Client: Which surface of the target, a DNA gyrase inhibitor from Erwiniaceae, does this 73-residue minibinder cover?

Target: MNVEIQQREASKIAGFHLVGPWEVTAPEGFAKLVAWTTKHQLIGPWMAVYHGNPQVVPAQQLEIQTVIGVPTDFELPEESEGVSLDELAAGTYARALVHVSDGDFAKPWIALFSEWLPDSGYTLAEGPCFDNYLNDGSQSGEWDIELYIPVNKAE

Starting design: SNFDFQVRMFENWVQYLLRKAEDYEDEDEEMSDYYYNLAVRVLEILIEIFEENGFPDEAEIFENLLREARRRR

Structure prediction before any mutation:
């Protein structure tokens, strides 16, 4: 797993916020996002932002945002029903560049939390984890994805 | 286009869920039903979203998948 520590500035995001099992709310949210961004011809990095720990939070209470990254001065166009503006916090993040070829998008997250993080010299900080989809893997079945977790140095 | 890409991604996601239901069919009926019901729920949601947002051709893709999923069950 290819992991580097990155300092990120605060960044503005626009999209949808859903509650429920991520297996359902992720495709639901991205479908809303694609309809909205196509209608308004909007471009930006596509991200899913995950709130809460799925090991302790019941699936029906899990929260996800499906978003694009937008410029600081971005304003919602007219006819943006259900879209909210938010911010990914500035801070220290572990960035993992991962490749998915078998449809199992959970496996790299498990590896990051269970294999990398415990011996990394870092601990999980407060704030959501998120991913960024780097390429169109639909034809090849091969996806390049950045995973981000907020971290503190363990000293 | 980014739109066509996302529609294809949703098809792949639904097929993944249906494949999981099929994999469990003889091993764990409860898990098979779980994945099947997730796939149906996702399909119904996608159909509604695309219809409401003026993409009826794309909604029809997911309607066909839903019909096929129910036929195989």

Consultant: It covers a helical stretch from target E23 to T38, the strand residues W46, Y133 and W143, and loops around F105 and D136. The binder's first helix spans all three regions, while its second lies along the helical stretch. The structures and effects on binding are computed, so they are plausible guesses rather than measurements.

Client: What does I to R at position 49 do in the second helix?

Consultant: It is expected to hurt. Isoleucine rests against target E28, A31 and K32, whereas the arginine variant cannot be placed reliably. Despite its charged residues, this patch may prefer a compact nonpolar partner.

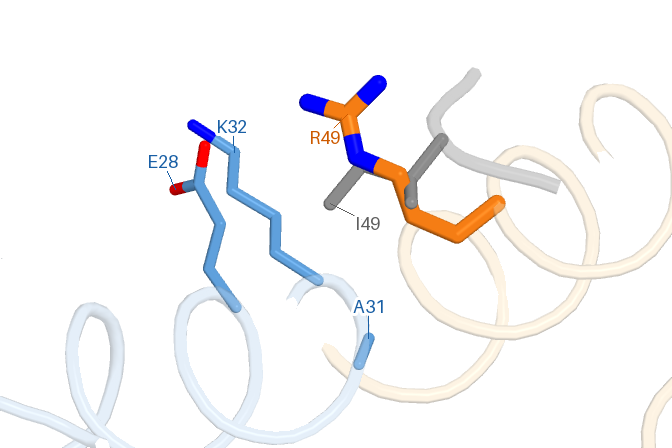
I to R at position 49, with the old side chain gray, the new one orange, and target E28, A31 and K32 blue. Here and below, any dashes link polar atoms that lie close in one sampled model; only those that persist from model to model count as bonds in the text.

Client: And F to Y at position 50?

Consultant: This is predicted to impair binding severely. Phenylalanine meets target A31 and V34, and with tyrosine the binder's placement becomes uncertain. Those nonpolar side chains probably leave the added hydroxyl without a hydrogen-bond partner.

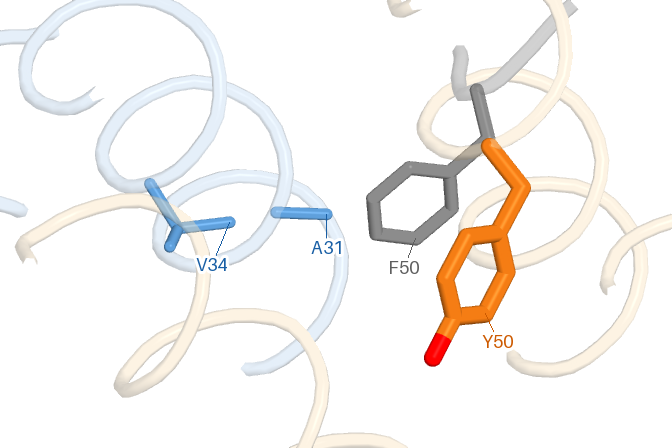
F to Y at position 50, overlaid on the earlier design's pose, with target A31 and V34.

Client: What about N to S at position 2, early in the first helix?

Consultant: It is predicted to be harmless but no improvement, so the starting design stays. Asparagine has no consistent contact, and serine only grazes target W46.

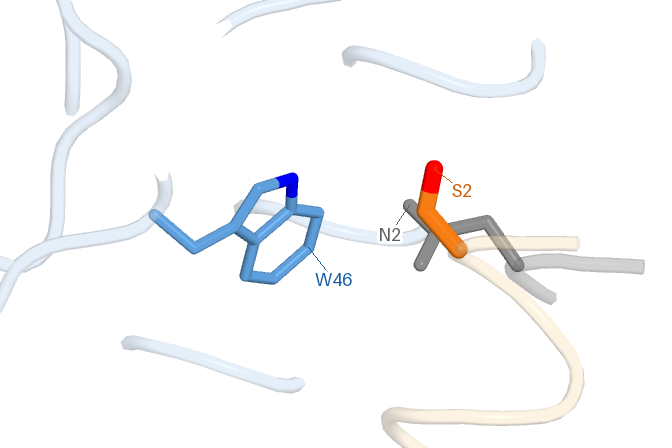
N to S at position 2, with target W46.

Client: And N to R at position 2?

Consultant: That is predicted to improve binding greatly. Arginine lies against target W46, probably because its long side chain reaches a ring that asparagine and serine cannot cover. Binder F5 also gains target G137, and binder M9 gains target F105. This variant becomes the best design so far.

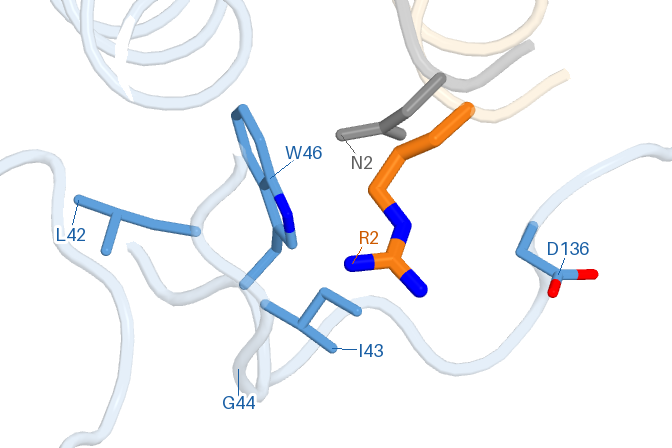
N to R at position 2, with target L42, I43, G44, W46 and D136.

Client: How does F to L at position 10 compare with that design?

Consultant: The substitution is predicted to be harmful. In the middle of the first helix, phenylalanine covers target P27, F30 and A31. Leucine keeps P27 and A31 but misses F30, suggesting that the ring's reach matters.

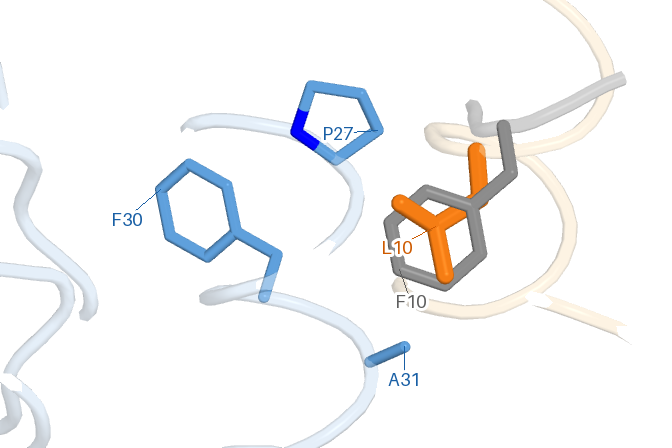
F to L at position 10, with target P27, F30 and A31.

Client: What about F to L at position 5?

Consultant: It is expected to hurt. Phenylalanine touches target N135, D136, G137 and W143, while leucine retains only N135 and W143. Binder N12 loses target W143 too. Leucine seems to take up room beside the loop while engaging less of it.

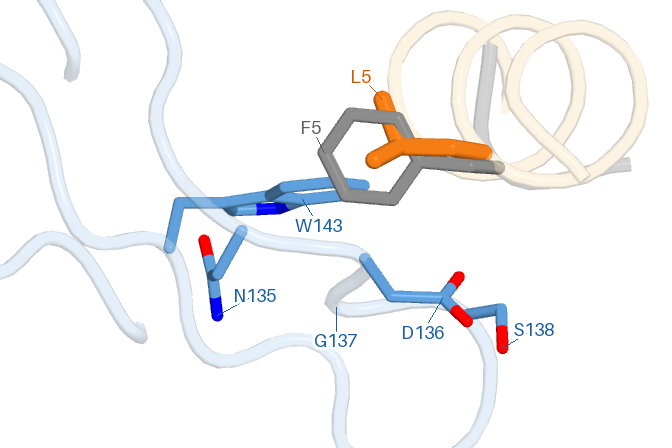
F to L at position 5, with target N135 to S138 and W143.

Client: And R to W at position 41, in the second helix?

Consultant: This variant is predicted to be very harmful. Tryptophan keeps arginine's contact with target V24 and adds P21, but binder R2, F5 and F50 lose target W46, G137 and V34, respectively. The bulky ring may shift the whole binder.

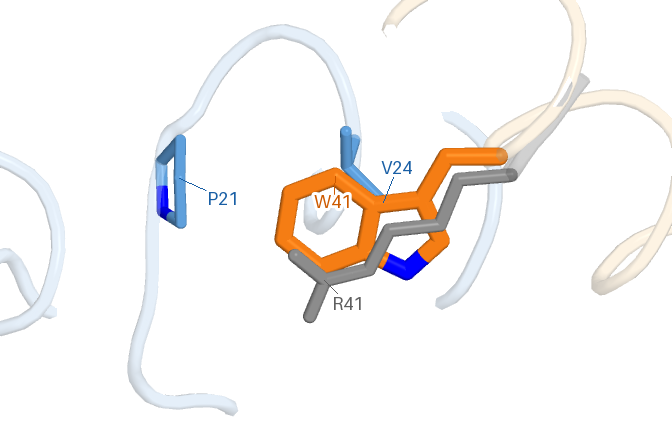
R to W at position 41, with target P21 and V24.

Client: What happens with W to Y at position 13, in the first helix?

Consultant: It is expected to help. Tyrosine gives up tryptophan's packing against target E23, yet keeps the hydrogen bond to that residue's backbone and the contacts with target P27 and F105. Binder F3 gains target T38 and binder Q6 gains target F30, so the smaller ring may let the helix settle better. Y13 joins R2 in the best design so far.

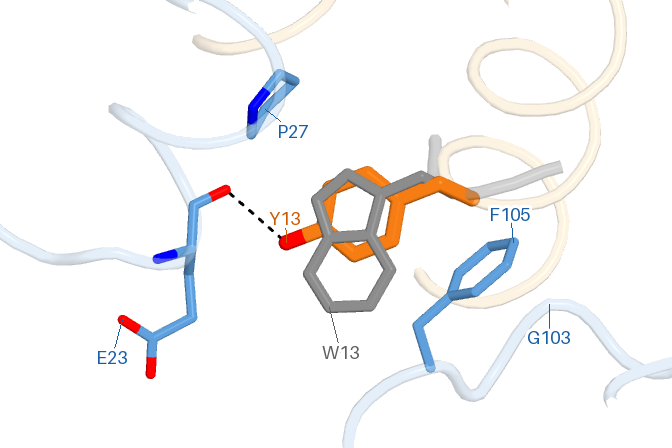
W to Y at position 13, with target E23, P27, G103 and F105.

Client: And F to G at position 5?

Consultant: The substitution is predicted to improve binding. Phenylalanine here contacts target N135 and W143, while glycine only brushes D136 to S138 and W143. However, the backbone of binder S1 now hydrogen-bonds to target S138, and binder R2 bonds to the backbone of target N135 and rests on D136.

Glycine usually costs helix stability, but removing the side chain may let the binder's tip approach the loop, which leucine would still obstruct. G5 is carried forward with R2 and Y13.

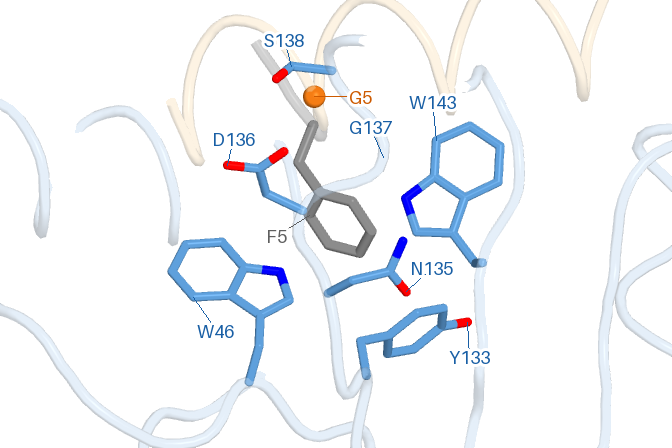
F to G at position 5, with target W46, Y133, N135 to S138 and W143.

Client: What about Y to H at position 16, further along that helix?

Consultant: It is predicted to be neutral, so tyrosine stays. Both rings lie against target G103 and D104. The hydrogen bond to D104 disappears, while one forms between binder Y34 and target E23, perhaps compensating.

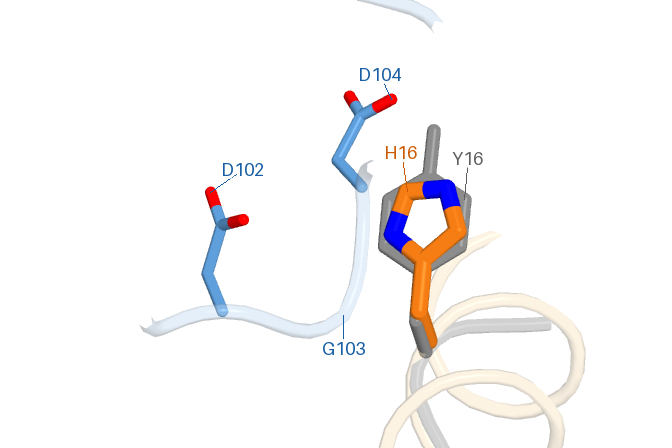
Y to H at position 16, with target D102, G103 and D104.

Client: How does F to W at position 3 fare?

Consultant: It is expected to hurt badly. Tryptophan adds target T38 to phenylalanine's contact with V34. Yet binder Q6 trades its hydrogen bond to target W46 for simple packing, and binder N12 loses target W143. The larger ring may push the first helix out of place.

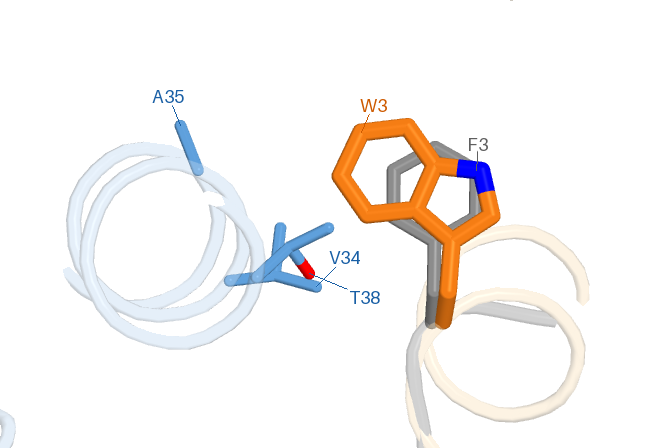
F to W at position 3, with target V34, A35 and T38.

Client: And F to Y at position 55, in the loop after the second helix?

Consultant: That is predicted to be harmless, without earning a place. Phenylalanine sits on target A35, while tyrosine skims A35 and T38. Unlike at position 50, the hydroxyl may be able to reach water.

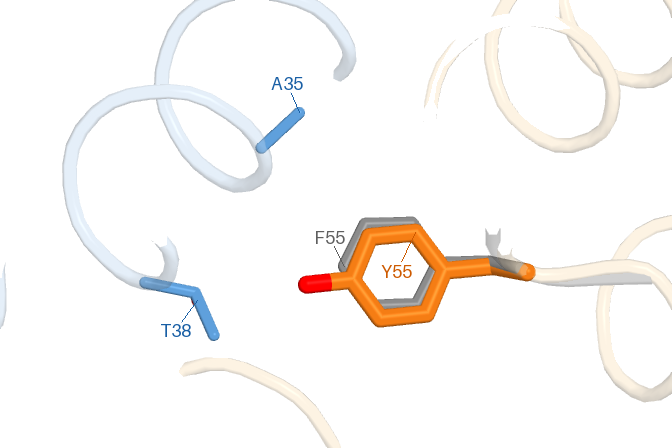
F to Y at position 55, with target A35 and T38.

Client: What does F to L at position 3 do?

Consultant: It is expected to make little difference, and F3 stays. Leucine covers target V34 as phenylalanine does. Binder S1 and R2 lose their hydrogen bonds to the target loop, possibly offset by binder L46 meeting target P27 and binder F50 meeting target A31 and V34.

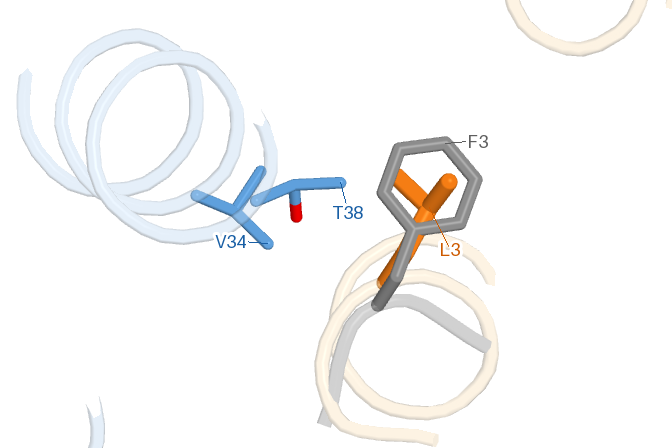
F to L at position 3, with target V34 and T38.

Client: And M to I at position 9, in the first helix?

Consultant: This is predicted to impair binding. Isoleucine keeps methionine's aromatic partners, target F105, Y133 and W143, and adds W46. But binder R2 loses target W46, and binder S1 loses its hydrogen bonds to target D136 and S138. Flexible methionine may fit among the rings with less disturbance than a residue branched near its backbone.

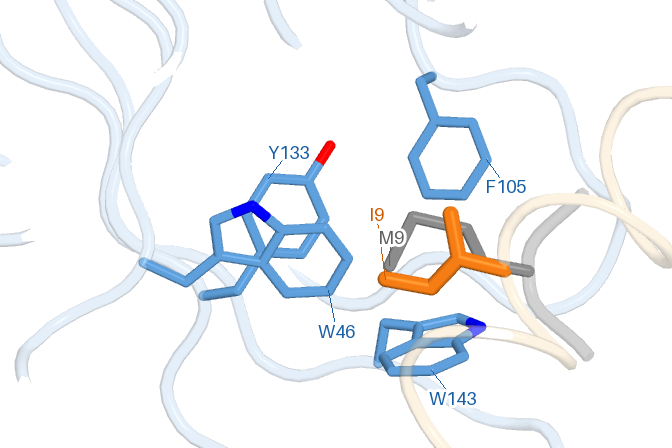
M to I at position 9, with target W46, F105, Y133 and W143.

Client: What about R to I at position 2?

Consultant: The substitution is predicted to be harmless, though arginine is retained. Isoleucine cannot make the side-chain hydrogen bond to target N135, but still contacts W46 and D136. Alongside asparagine and serine, this suggests that covering target W46 matters more than positive charge.

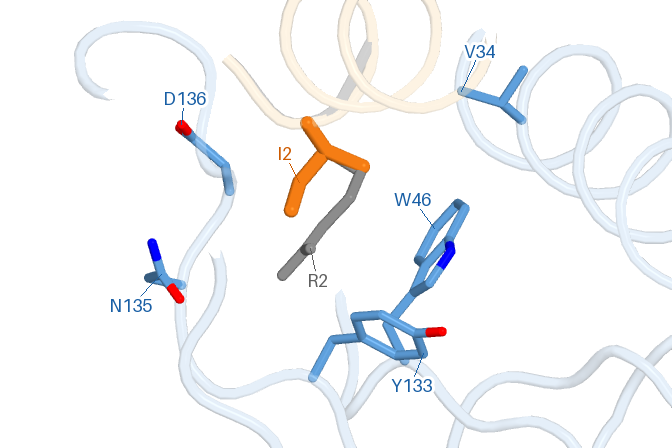
R to I at position 2, with target V34, W46, Y133, N135 and D136.

Client: And F to M at position 3?

Consultant: It is expected neither to help nor to hurt, so F3 remains. Methionine preserves the contact with target V34, with the same trade as leucine: hydrogen bonds at the binder's tip give way to packing by its second helix.

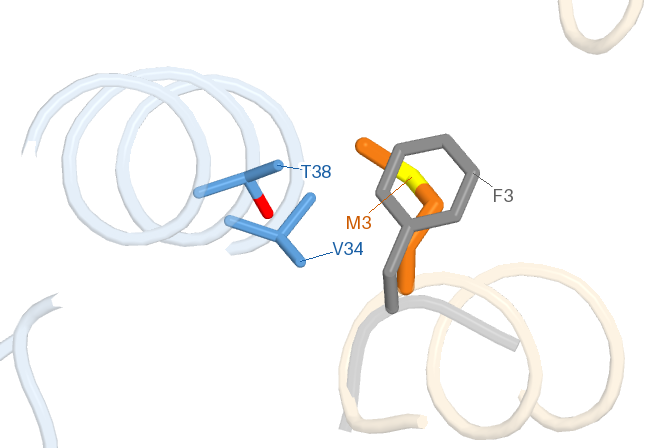
F to M at position 3, with target V34 and T38.

Client: How about Q to M at position 6, in the first helix?

Consultant: This variant is predicted to be neutral and is not kept. Glutamine lies against target F30 and V34 and hydrogen-bonds to W46. Methionine packs against the same residues, so nonpolar contact apparently stands in for the bond.

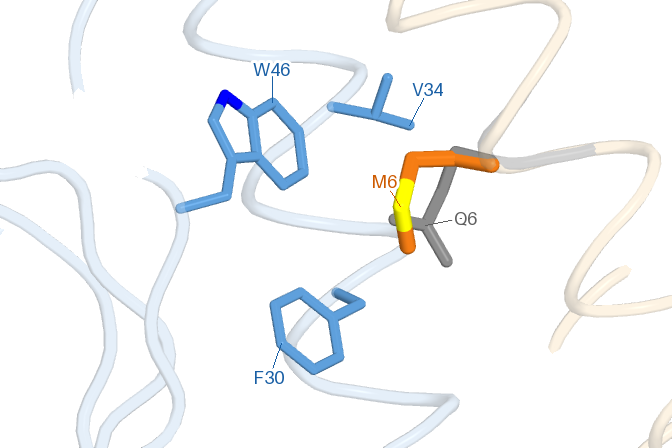
Q to M at position 6, with target F30, V34 and W46.

Client: And Q to F at position 6?

Consultant: It too is predicted to be harmless, and glutamine stays. The ring meets target F30, V34 and W46 without glutamine's hydrogen bond. Binder R2 gains a bond to the backbone of target Y133, while binder S1 loses its bond to target S138.

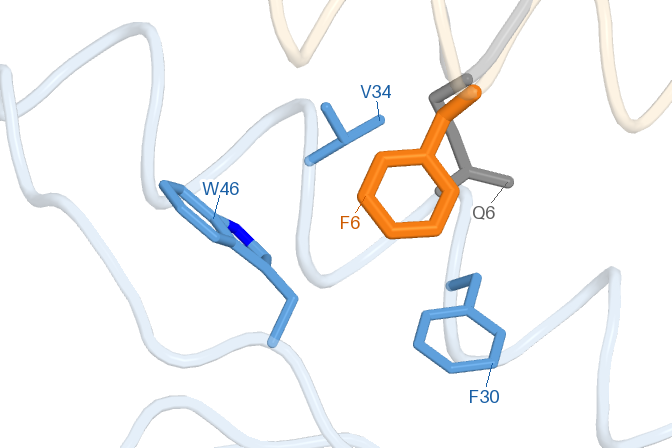
Q to F at position 6, with target F30, V34 and W46.

Client: What does Y to H at position 13 do?

Consultant: It is predicted to impair binding sharply. Histidine keeps the bond to the backbone of target E23 and the contact with P27, and adds packing against E23, but misses F105. Binder S1 also loses its loop bonds, and binder R2 leaves target W46. Tryptophan and tyrosine both reach target F105, so histidine is probably too short or too polar.

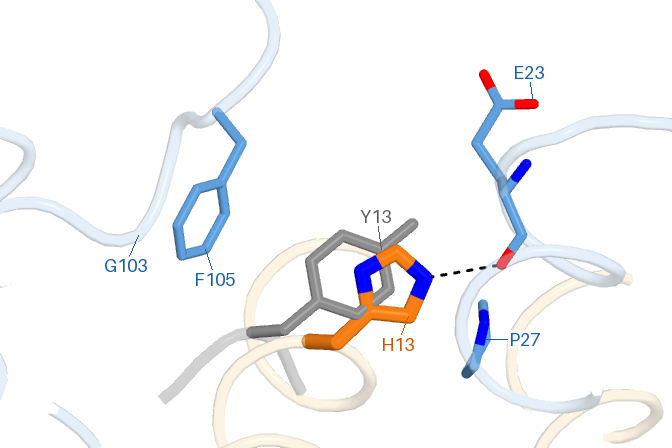
Y to H at position 13, with target E23, P27, G103 and F105.

Client: Which design comes out best overall?

Consultant: The one combining N to R at position 2, F to G at position 5 and W to Y at position 13. It is predicted to bind far better than the start, with a confidently modelled interface.

Final design: SRFDGQVRMFENYVQYLLRKAEDYEDEDEEMSDYYYNLAVRVLEILIEIFEENGFPDEAEIFENLLREARRRR

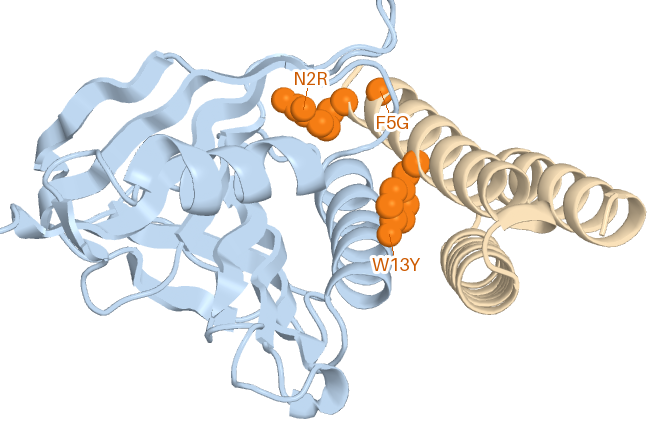
The final complex, with the target pale blue, the binder pale orange and the substituted side chains as orange spheres.

Client: So what does this target want from a binder?

Consultant: The predictions favor a first helix with flexible M9 among target F105, Y133 and W143, with F10 reaching target F30, and with Y13 bridging target E23 and F105. They also favor arginine or isoleucine at position 2 to cover target W46, and glycine at position 5 beside the target's D136 loop. On the second helix, they support keeping positions 49 and 50 nonpolar.

There is some freedom: position 3 accepts phenylalanine, leucine or methionine, position 6 accepts glutamine, methionine or phenylalanine, and positions 16 and 55 each tolerate another ring.

The predictions argue most strongly against tryptophan at 3 or 41, histidine at 13 and tyrosine at 50, and also against leucine at 5 or 10, isoleucine at 9 and arginine at 49. They favor side chains that fit without disturbing the rest of the interface, even over ones that touch more of the target.